# Redesigning a minibinder for a bacterial four-helix bundle

The target is a bacterial four-helix bundle protein, and the sequence used here may be a single domain of it.

Target sequence: MTGFEELIAWQKARALCRNVYRVSRNGRFADDRDLQRQIRRAAVSIVSNIAEGYERGRKNEFAQFLLIAKGSCGEVQAQPYVALDEEYVSREEFEGLYAAALETGRVIAGLRRSILQGAP

Starting binder, 68 residues: VSASEMTNALKMMKDLYQSKRAGKAGSKATINLKREVLSELRELLAKAEKEGDEADVAILKSMIARAQ

Computed backbone of the complex, before any changes:
Amino acid sequence: MTGFEELIAWQKARALCRNVYRVSRNGRFADDRDLQRQIRRAAVSIVSNIAEGYERGRKNEFAQFLLIAKGSCGEVQAQPYVALDEEYVSREEFEGLYAAALETGRVIAGLRRSILQGAP
Amino acid sequence: VSASEMTNALKMMKDLYQSKRAGKAGSKATINLKREVLSELRELLAKAEKEGDEADVAILKSMIARAQ
């Protein structure tokens, strides 16, 4: 059984969430409360949906929650463009968030495919 | 909080959900398990707050809401 490996997606989502909070904590990003709340909500949603699917313990349900989590990764991938255009984040911070969101999404998608291959 | 602490919290949440799903949501054992899960999550939340880890605080608050 590879339950430990299935939690890798959750750990990557948590790391992404921590990066989102760190980058949005201070300065002009923190002053834009609406954008800050939106990106933080999207990041927490990734973590929460992976956890919810894992708790359900049924492969088809887990796959559905992973699809929702992947959608939230897309939000965290897209929203930093606004922060970059408004100069709330540096190019390096933007690239770091974008790469982490993309990687998290890829890991989630791979996990979902693995689960569906073994689904009853 | 550490990765293993968060992973253990998820496993406790899974056990609680499975107990409720088995039709035992009102049983003494499920109520006691819920109390234990919430106690552990609140301890981790206090630790995340002491560490200043805003992301873990948000994650743990979400977990507590779902455990109730």
């Amino acid at each position: 059984m590879t339950g430990f490996e299935e939690l890798i997606a959750w750990q990557k989502a948590r790391a992404l969430c921590r990066n989102v909070y760190r980058v949005s904590r201070n300065g002009r990003f923190a002053d834009d409360r609406d954008l800050q709340r939106q990106i933080r909500r999207a990041a927490v949603s990734i973590v929460s949906n992976i956890a919810e699917g894992y708790e359900r313990g049924r492969k088809n349900e887990f796959a559905q929650f992973l699809l929702i989590a992947k959608g939230s990764c897309g939000e965290v991938q897209a929203q930093p463009y606004v922060a970059l255009d408004e100069e709330y984040v540096s190019r390096e911070e933007f690239e770091g968030l974008y790469a982490a969101a993309l990687e998290t999404g890829r890991v989630i998608a791979g996990l979902r495919r693995s689960i569906l291959q073994g689904a009853p | 909080v550490s990765a293993s602490e968060m992973t253990n919290a998820l496993k406790m949440m899974k056990d609680l959900y499975q107990s409720k799903r088995a039709g035992k949501a009102g049983s003494k054992a499920t109520i006691n398990l819920k109390r234990e899960v919430l106690s552990e999550l609140r301890e981790l939340l206090a630790k995340a707050e002491k560490e200043g880890d805003e992301a873990d605080v948000a994650i743990l608050k979400s977990m507590i809401a779902r455990a109730q």

The site is mostly helical. Target W10, V44, V47 and A51 offer nonpolar surface, flanked by a basic patch (R14, R18, R25, R40) and a stretch of mixed charge running from E52 to E61. The binder meets it mainly with helices 1 and 3.

All structures and outcomes here come from computation, and none has been measured. Each round alters the best design so far, called the parent, and every change is in the binder.

## 1. T7L and R66K

Binder T7 rests against target L7 and hydrogen-bonds to Q11. Binder R66 forms salt bridges with target E52 and E55 and a hydrogen bond to the backbone of S48.

With both replaced, the design is predicted to bind far more weakly, so the parent stays. The variant has no reliable pose. Leucine lacks threonine's hydroxyl, and lysine offers fewer hydrogen bonds than arginine, so either change could be responsible.

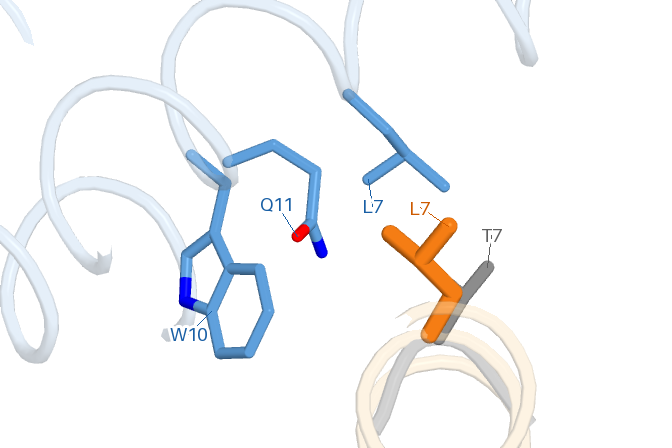
T7L laid onto the parent's pose near target L7, W10 and Q11, with the old side chain gray, the new one orange and target residues blue. These views use one predicted model apiece and draw its polar contacts as dashes; the discussion ignores those that don't recur across predictions.

## 2. D53E

Binder D53, in the loop before helix 3, forms a salt bridge with target R18. Glutamate keeps the charge and adds one methylene.

The modelled interface improves greatly, and this design becomes the parent. E53 still pairs with target R18, while distant binder Q18 gains a hydrogen bond to the backbone of target R56. The longer side chain may let the binder settle differently without giving up the salt bridge.

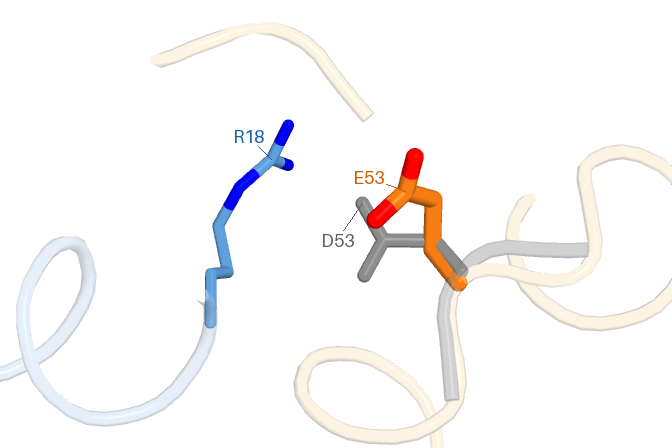
D53E beside target R18.

## 3. K14Y

On helix 1, binder K14 lies against target Y54 and E55. Tyrosine substitutes an uncharged ring for its flexible chain.

The variant ranks far lower and is dropped. It cannot be placed on the target with confidence. Perhaps the ring fits poorly, or the positive charge near target E55 is missed.

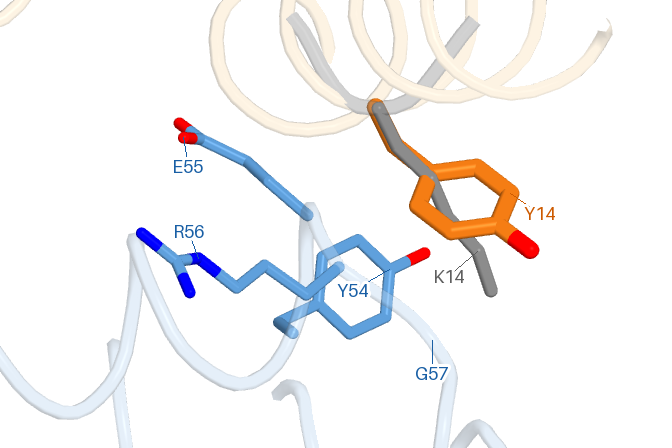
K14Y laid onto the parent's pose, with target Y54, E55, R56 and G57.

## 4. D56Y

Binder D56, on helix 3, forms salt bridges with target R14 and R18.

Tyrosine here is predicted to destabilize the complex severely, and D56 is kept. No dependable pose emerges, but a likely reason is that a bulky neutral ring cannot stand in for a compact carboxylate shared by neighbouring arginines.

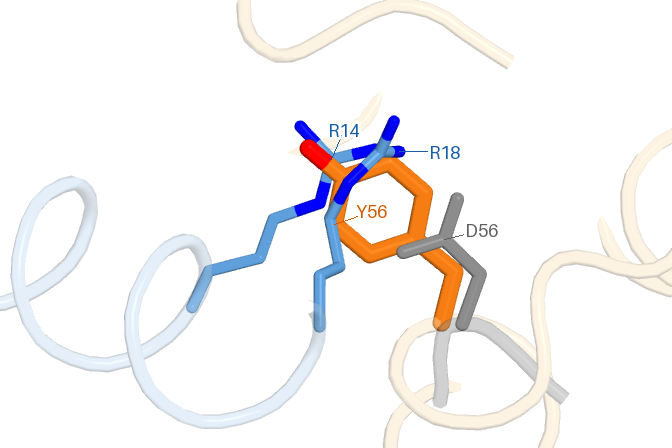
D56Y laid onto the parent's pose, with target R14 and R18.

## 5. A3L and M13A

Both positions are on helix 1. Binder A3 only grazes target Q11 and R14, while binder M13 leans on target E55.

The new design is predicted to bind more tightly, and both changes join D53E in the parent. L3 now packs against target Q11, and A13 still contacts target E55. Binder R21 also comes close to target R56, a potentially repulsive pairing. Added packing from leucine could explain the gain, but its share cannot be separated from alanine's.

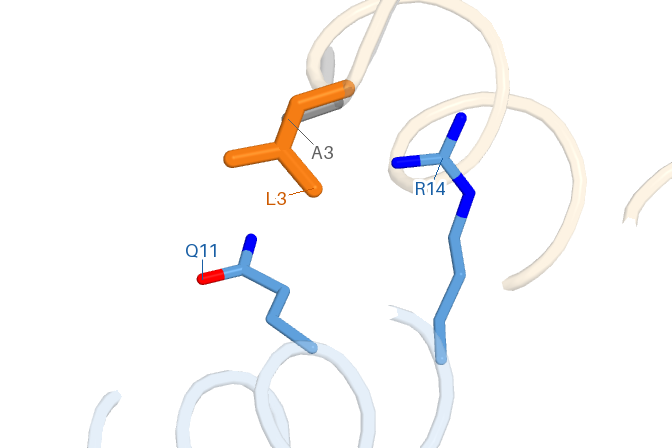
A3L beside target Q11 and R14.

## 6. M63L

Binder M63, on helix 3, touches target W10. Leucine is also nonpolar, but shorter and branched.

The ranking hardly moves, and the parent keeps methionine. L63 gives up target W10 and merely brushes A51 and E55, which suggests that reaching the tryptophan from here matters little.

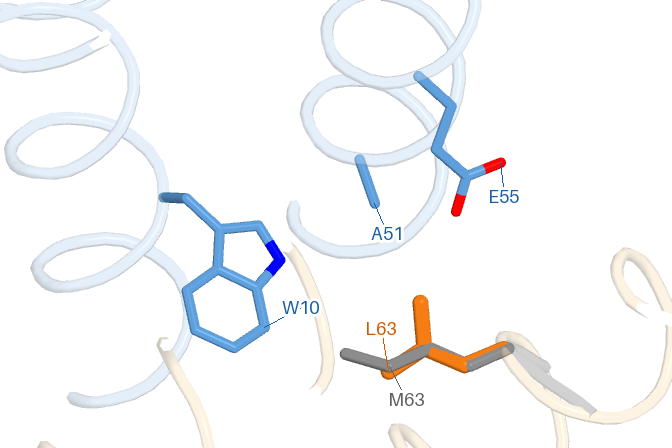
M63L with target W10, A51 and E55.

## 7. A58R and R66Y

On helix 3, binder A58 sits against target V44. In this parent, binder R66 packs against target E52 and forms a salt bridge with E55.

The modelled interface deteriorates sharply, so neither change is kept. The new arginine contacts target Y21 instead of V44. Y66 stays on target E52 and hydrogen-bonds to R56, but the salt bridge is gone. Binder A13 also leaves target E55, and binder Q18 loses its hydrogen bonds to the backbone of target E55 and R56. Together, the changes appear to disturb how helix 1 sits.

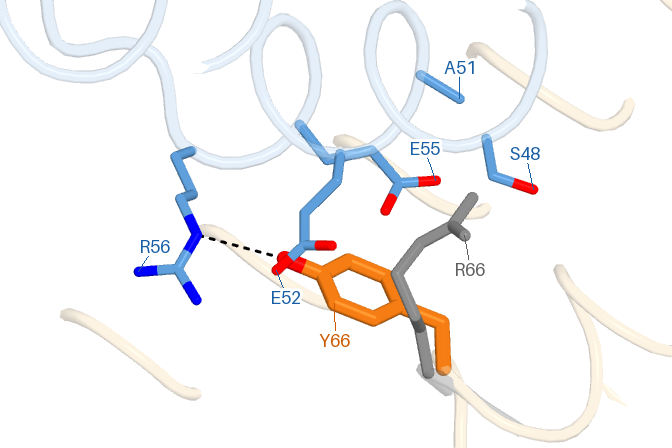
R66Y with target S48, A51, E52, E55 and R56.

## 8. K14F and E53Q

Binder K14 contacts target Y54 and E55, and binder E53 pairs with target R18. Each change removes a charge.

Predicted binding is far weaker, and the parent stands. With no trustworthy pose, the cause remains open: phenylalanine resembles the tyrosine of round 3, while glutamine cannot form a salt bridge.

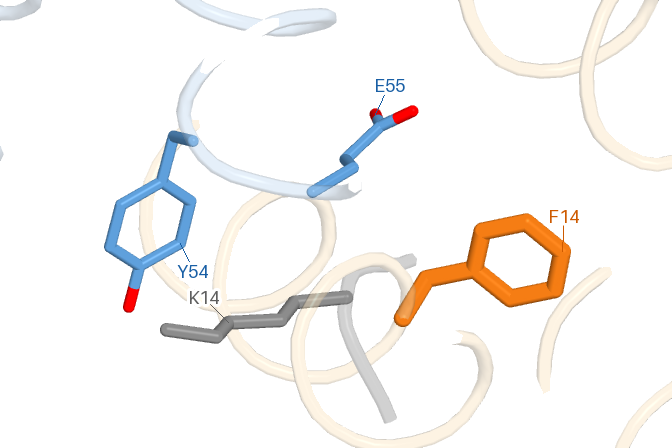
K14F laid onto the parent's pose, with target Y54 and E55.

## 9. K14R

Binder K14, lying along target Y54 and E55, now becomes arginine.

This design ranks about level with the parent, which retains lysine. Arginine touches the same target residues, and binder L10 gains contact with target E55. Taken with the aromatic variants, this suggests that position 14 suits a long, flexible, positive side chain.

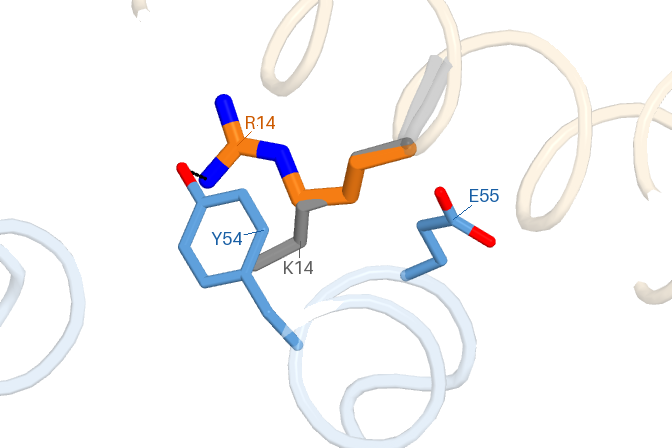
K14R beside target Y54 and E55.

## 10. M63R

This change puts a charge where binder M63 meets target W10.

It is predicted to destabilize the complex greatly and is discarded. R63 does form a salt bridge with target E55, and binder R66 adds one with target E52. Binder L3 and A58 also reach target W10 and Y21, respectively. However, binder T7 loses its hydrogen bond to target Q11, and binder Q18 loses its bonds to the target backbone. Since leucine leaves the tryptophan at little cost, this wider rearrangement is the likelier problem. Extra salt bridges do not guarantee a better interface.

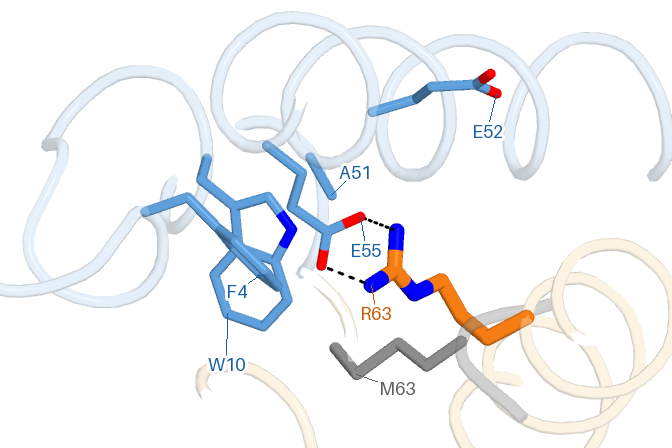
M63R with target F4, W10, A51, E52 and E55.

## 11. Q18Y and A55I

Binder Q18, on helix 1, hydrogen-bonds to the backbone of target E55 and R56. Binder A55, on helix 3, nestles among target C17, R18 and Y21.

The pair ranks far below the parent and is set aside. The bound arrangement is uncertain. Losing glutamine's amide could matter, as could forcing a branched side chain into an alanine's space.

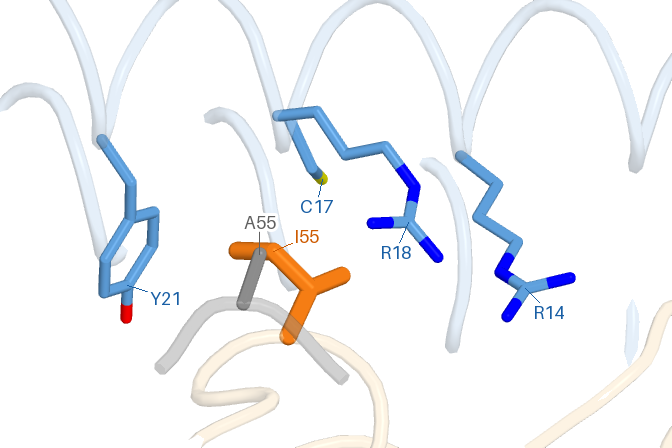
A55I with target R14, C17, R18 and Y21.

## 12. A58L and I59L

These are neighbours on helix 3. Binder A58 touches target V44, and binder I59 touches target R14 and V47.

The variant is predicted to bind much more weakly, leaving the parent in place. No convincing pose is found. Both positions remain nonpolar, so shape is the probable issue, whether from added bulk at 58 or altered branching at 59.

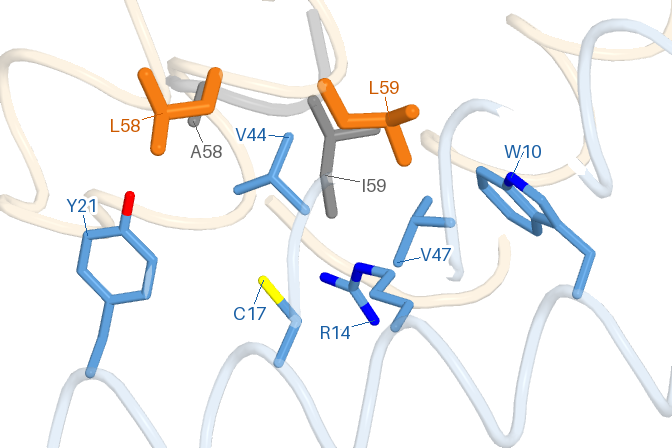
A58L and I59L laid onto the parent's pose, with target residues including R14, Y21, V44 and V47.

## 13. Y17M and R21E

On helix 1, binder Y17 lies against target E55 and R56. Binder R21 forms a salt bridge with target E61, hydrogen-bonds to the backbone of R56 and packs against R58, placing its charge near both target arginines.

The modelled interface is about as good as before, and the parent is retained. M17 preserves the tyrosine's contacts, and E21 pairs with target R58. Binder L10 gains target E55, while binder M63 loses target W10. The charge reversal may trade one partner for another, though the two changes could also offset each other.

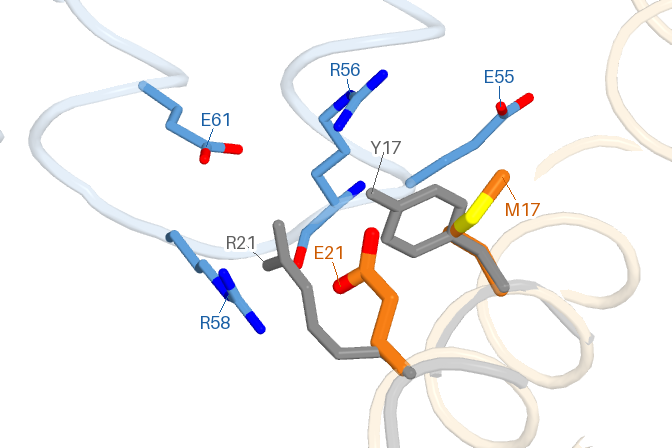
Y17M and R21E with target E55, R56, R58 and E61.

## 14. E53D and S62L

Binder E53, paired with target R18, returns to aspartate. On helix 3, leucine replaces binder S62, which hydrogen-bonds to target S48.

Predicted binding is essentially unchanged, and neither change is adopted. D53 keeps the salt bridge, and L62 only skims target V44 and S48. Binder R66 picks up a hydrogen bond to target S48, and binder M63 leaves target W10. Given round 2, the reversal might be expected to hurt. S62L may compensate, but the contacts do not clearly show how.

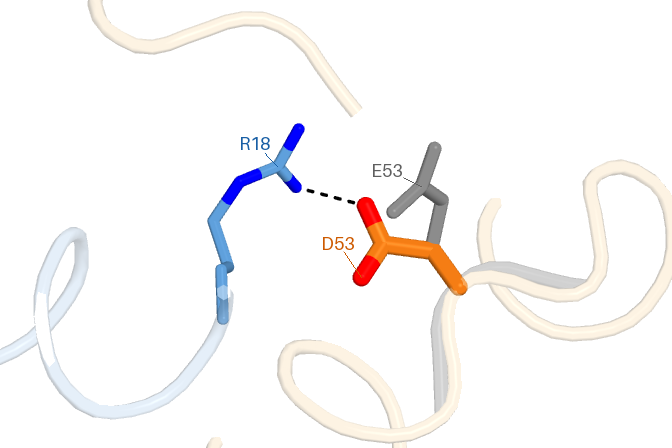
E53D beside target R18.

## 15. L10M

Binder L10, on helix 1, packs among target W10, A51 and Y54.

Methionine ranks lower, so leucine stays. M10 touches the same residues, and the contacts alone do not explain the drop. Branched leucine may fit more snugly, or give up less flexibility on binding.

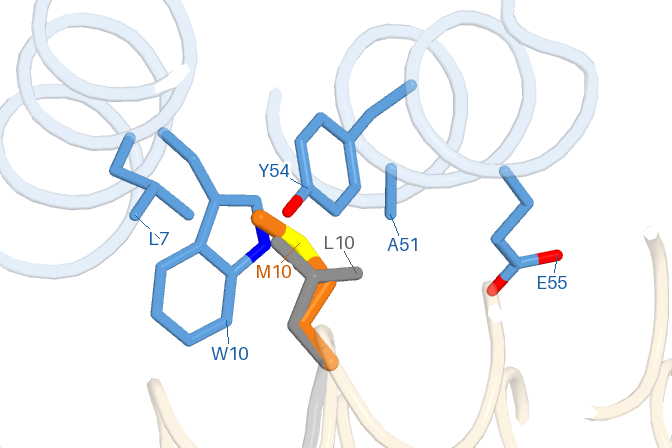
L10M with target L7, W10, A51, Y54 and E55.

## 16. V1D and R66Y

Binder V1, at the N-terminus, hydrogen-bonds through its backbone to target R14. Binder R66 contacts target E52 and pairs with E55.

The modelled interface deteriorates greatly, and both changes are rejected. D1 finds no lasting partner, and Y66 lies against target E52 and E55 without a salt bridge. Binder S2 and L3 gain contacts with target R14, and binder I59 with target C17, but binder T7 and Q18 lose their hydrogen bonds. R66Y is a suspect here and in round 7, although neither round isolates it.

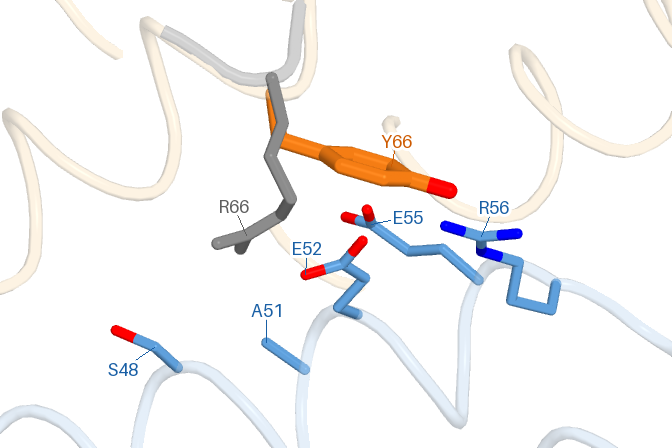
R66Y near target S48, A51, E52, E55 and R56.

## 17. A55L

Leucine replaces binder A55, whose methyl group sits among target C17, R18 and Y21.

The design is predicted to bind far more weakly and is not kept. It has no reliable pose. Because this change comes alone, it supports the idea from round 11 that position 55 has little spare room.

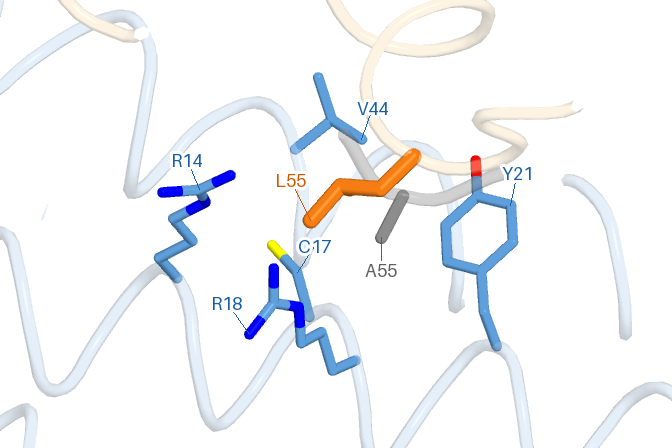
A55L with target R14, C17, R18, Y21 and V44.

## The final design

The best design is the one from round 5, carrying A3L, M13A and D53E. It ranks far higher than the start, and its interface is predicted with confidence.

Final sequence: VSLSEMTNALKMAKDLYQSKRAGKAGSKATINLKREVLSELRELLAKAEKEGEEADVAILKSMIARAQ

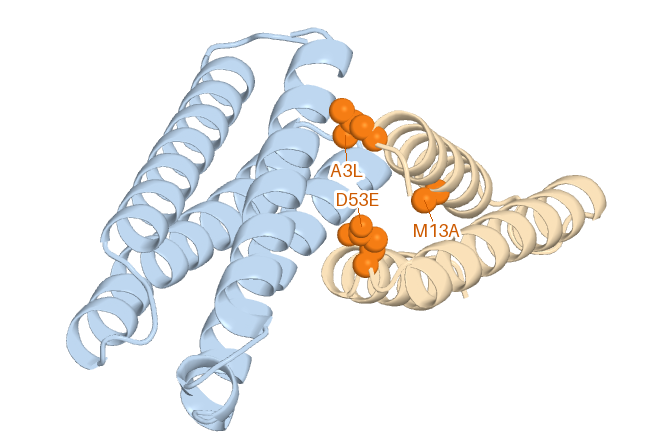
The final complex, with the target pale blue, the binder pale orange and side chains that differ from the start as orange spheres.

## What this target wants from a binder

The predictions favor acidic residues facing the basic patch: binder E53 with target R18, binder D56 with target R14 and R18, and the untested binder E54 with target R25 and R40. At 53, glutamate outranks aspartate when compared alone. Nearby, they favor a small residue at 55 and, on evidence from paired changes, keeping binder A58 and I59 against the target's valines and binder R66 beside its glutamates.

On helix 1, they favor leucine at 10 against target W10, A51 and Y54, lysine or arginine at 14, and the combination of L3 and A13. The hydrogen bonds of binder T7 and Q18 look worth preserving, since their loss accompanies several large drops. Binder positions 17, 21 and 62 appear more tolerant in the combinations tried, and 63 accepts methionine or leucine.

The predictions argue against aromatic rings at binder positions 14 and 56, bulk at 55, arginine at 63 and, less certainly, tyrosine at 66.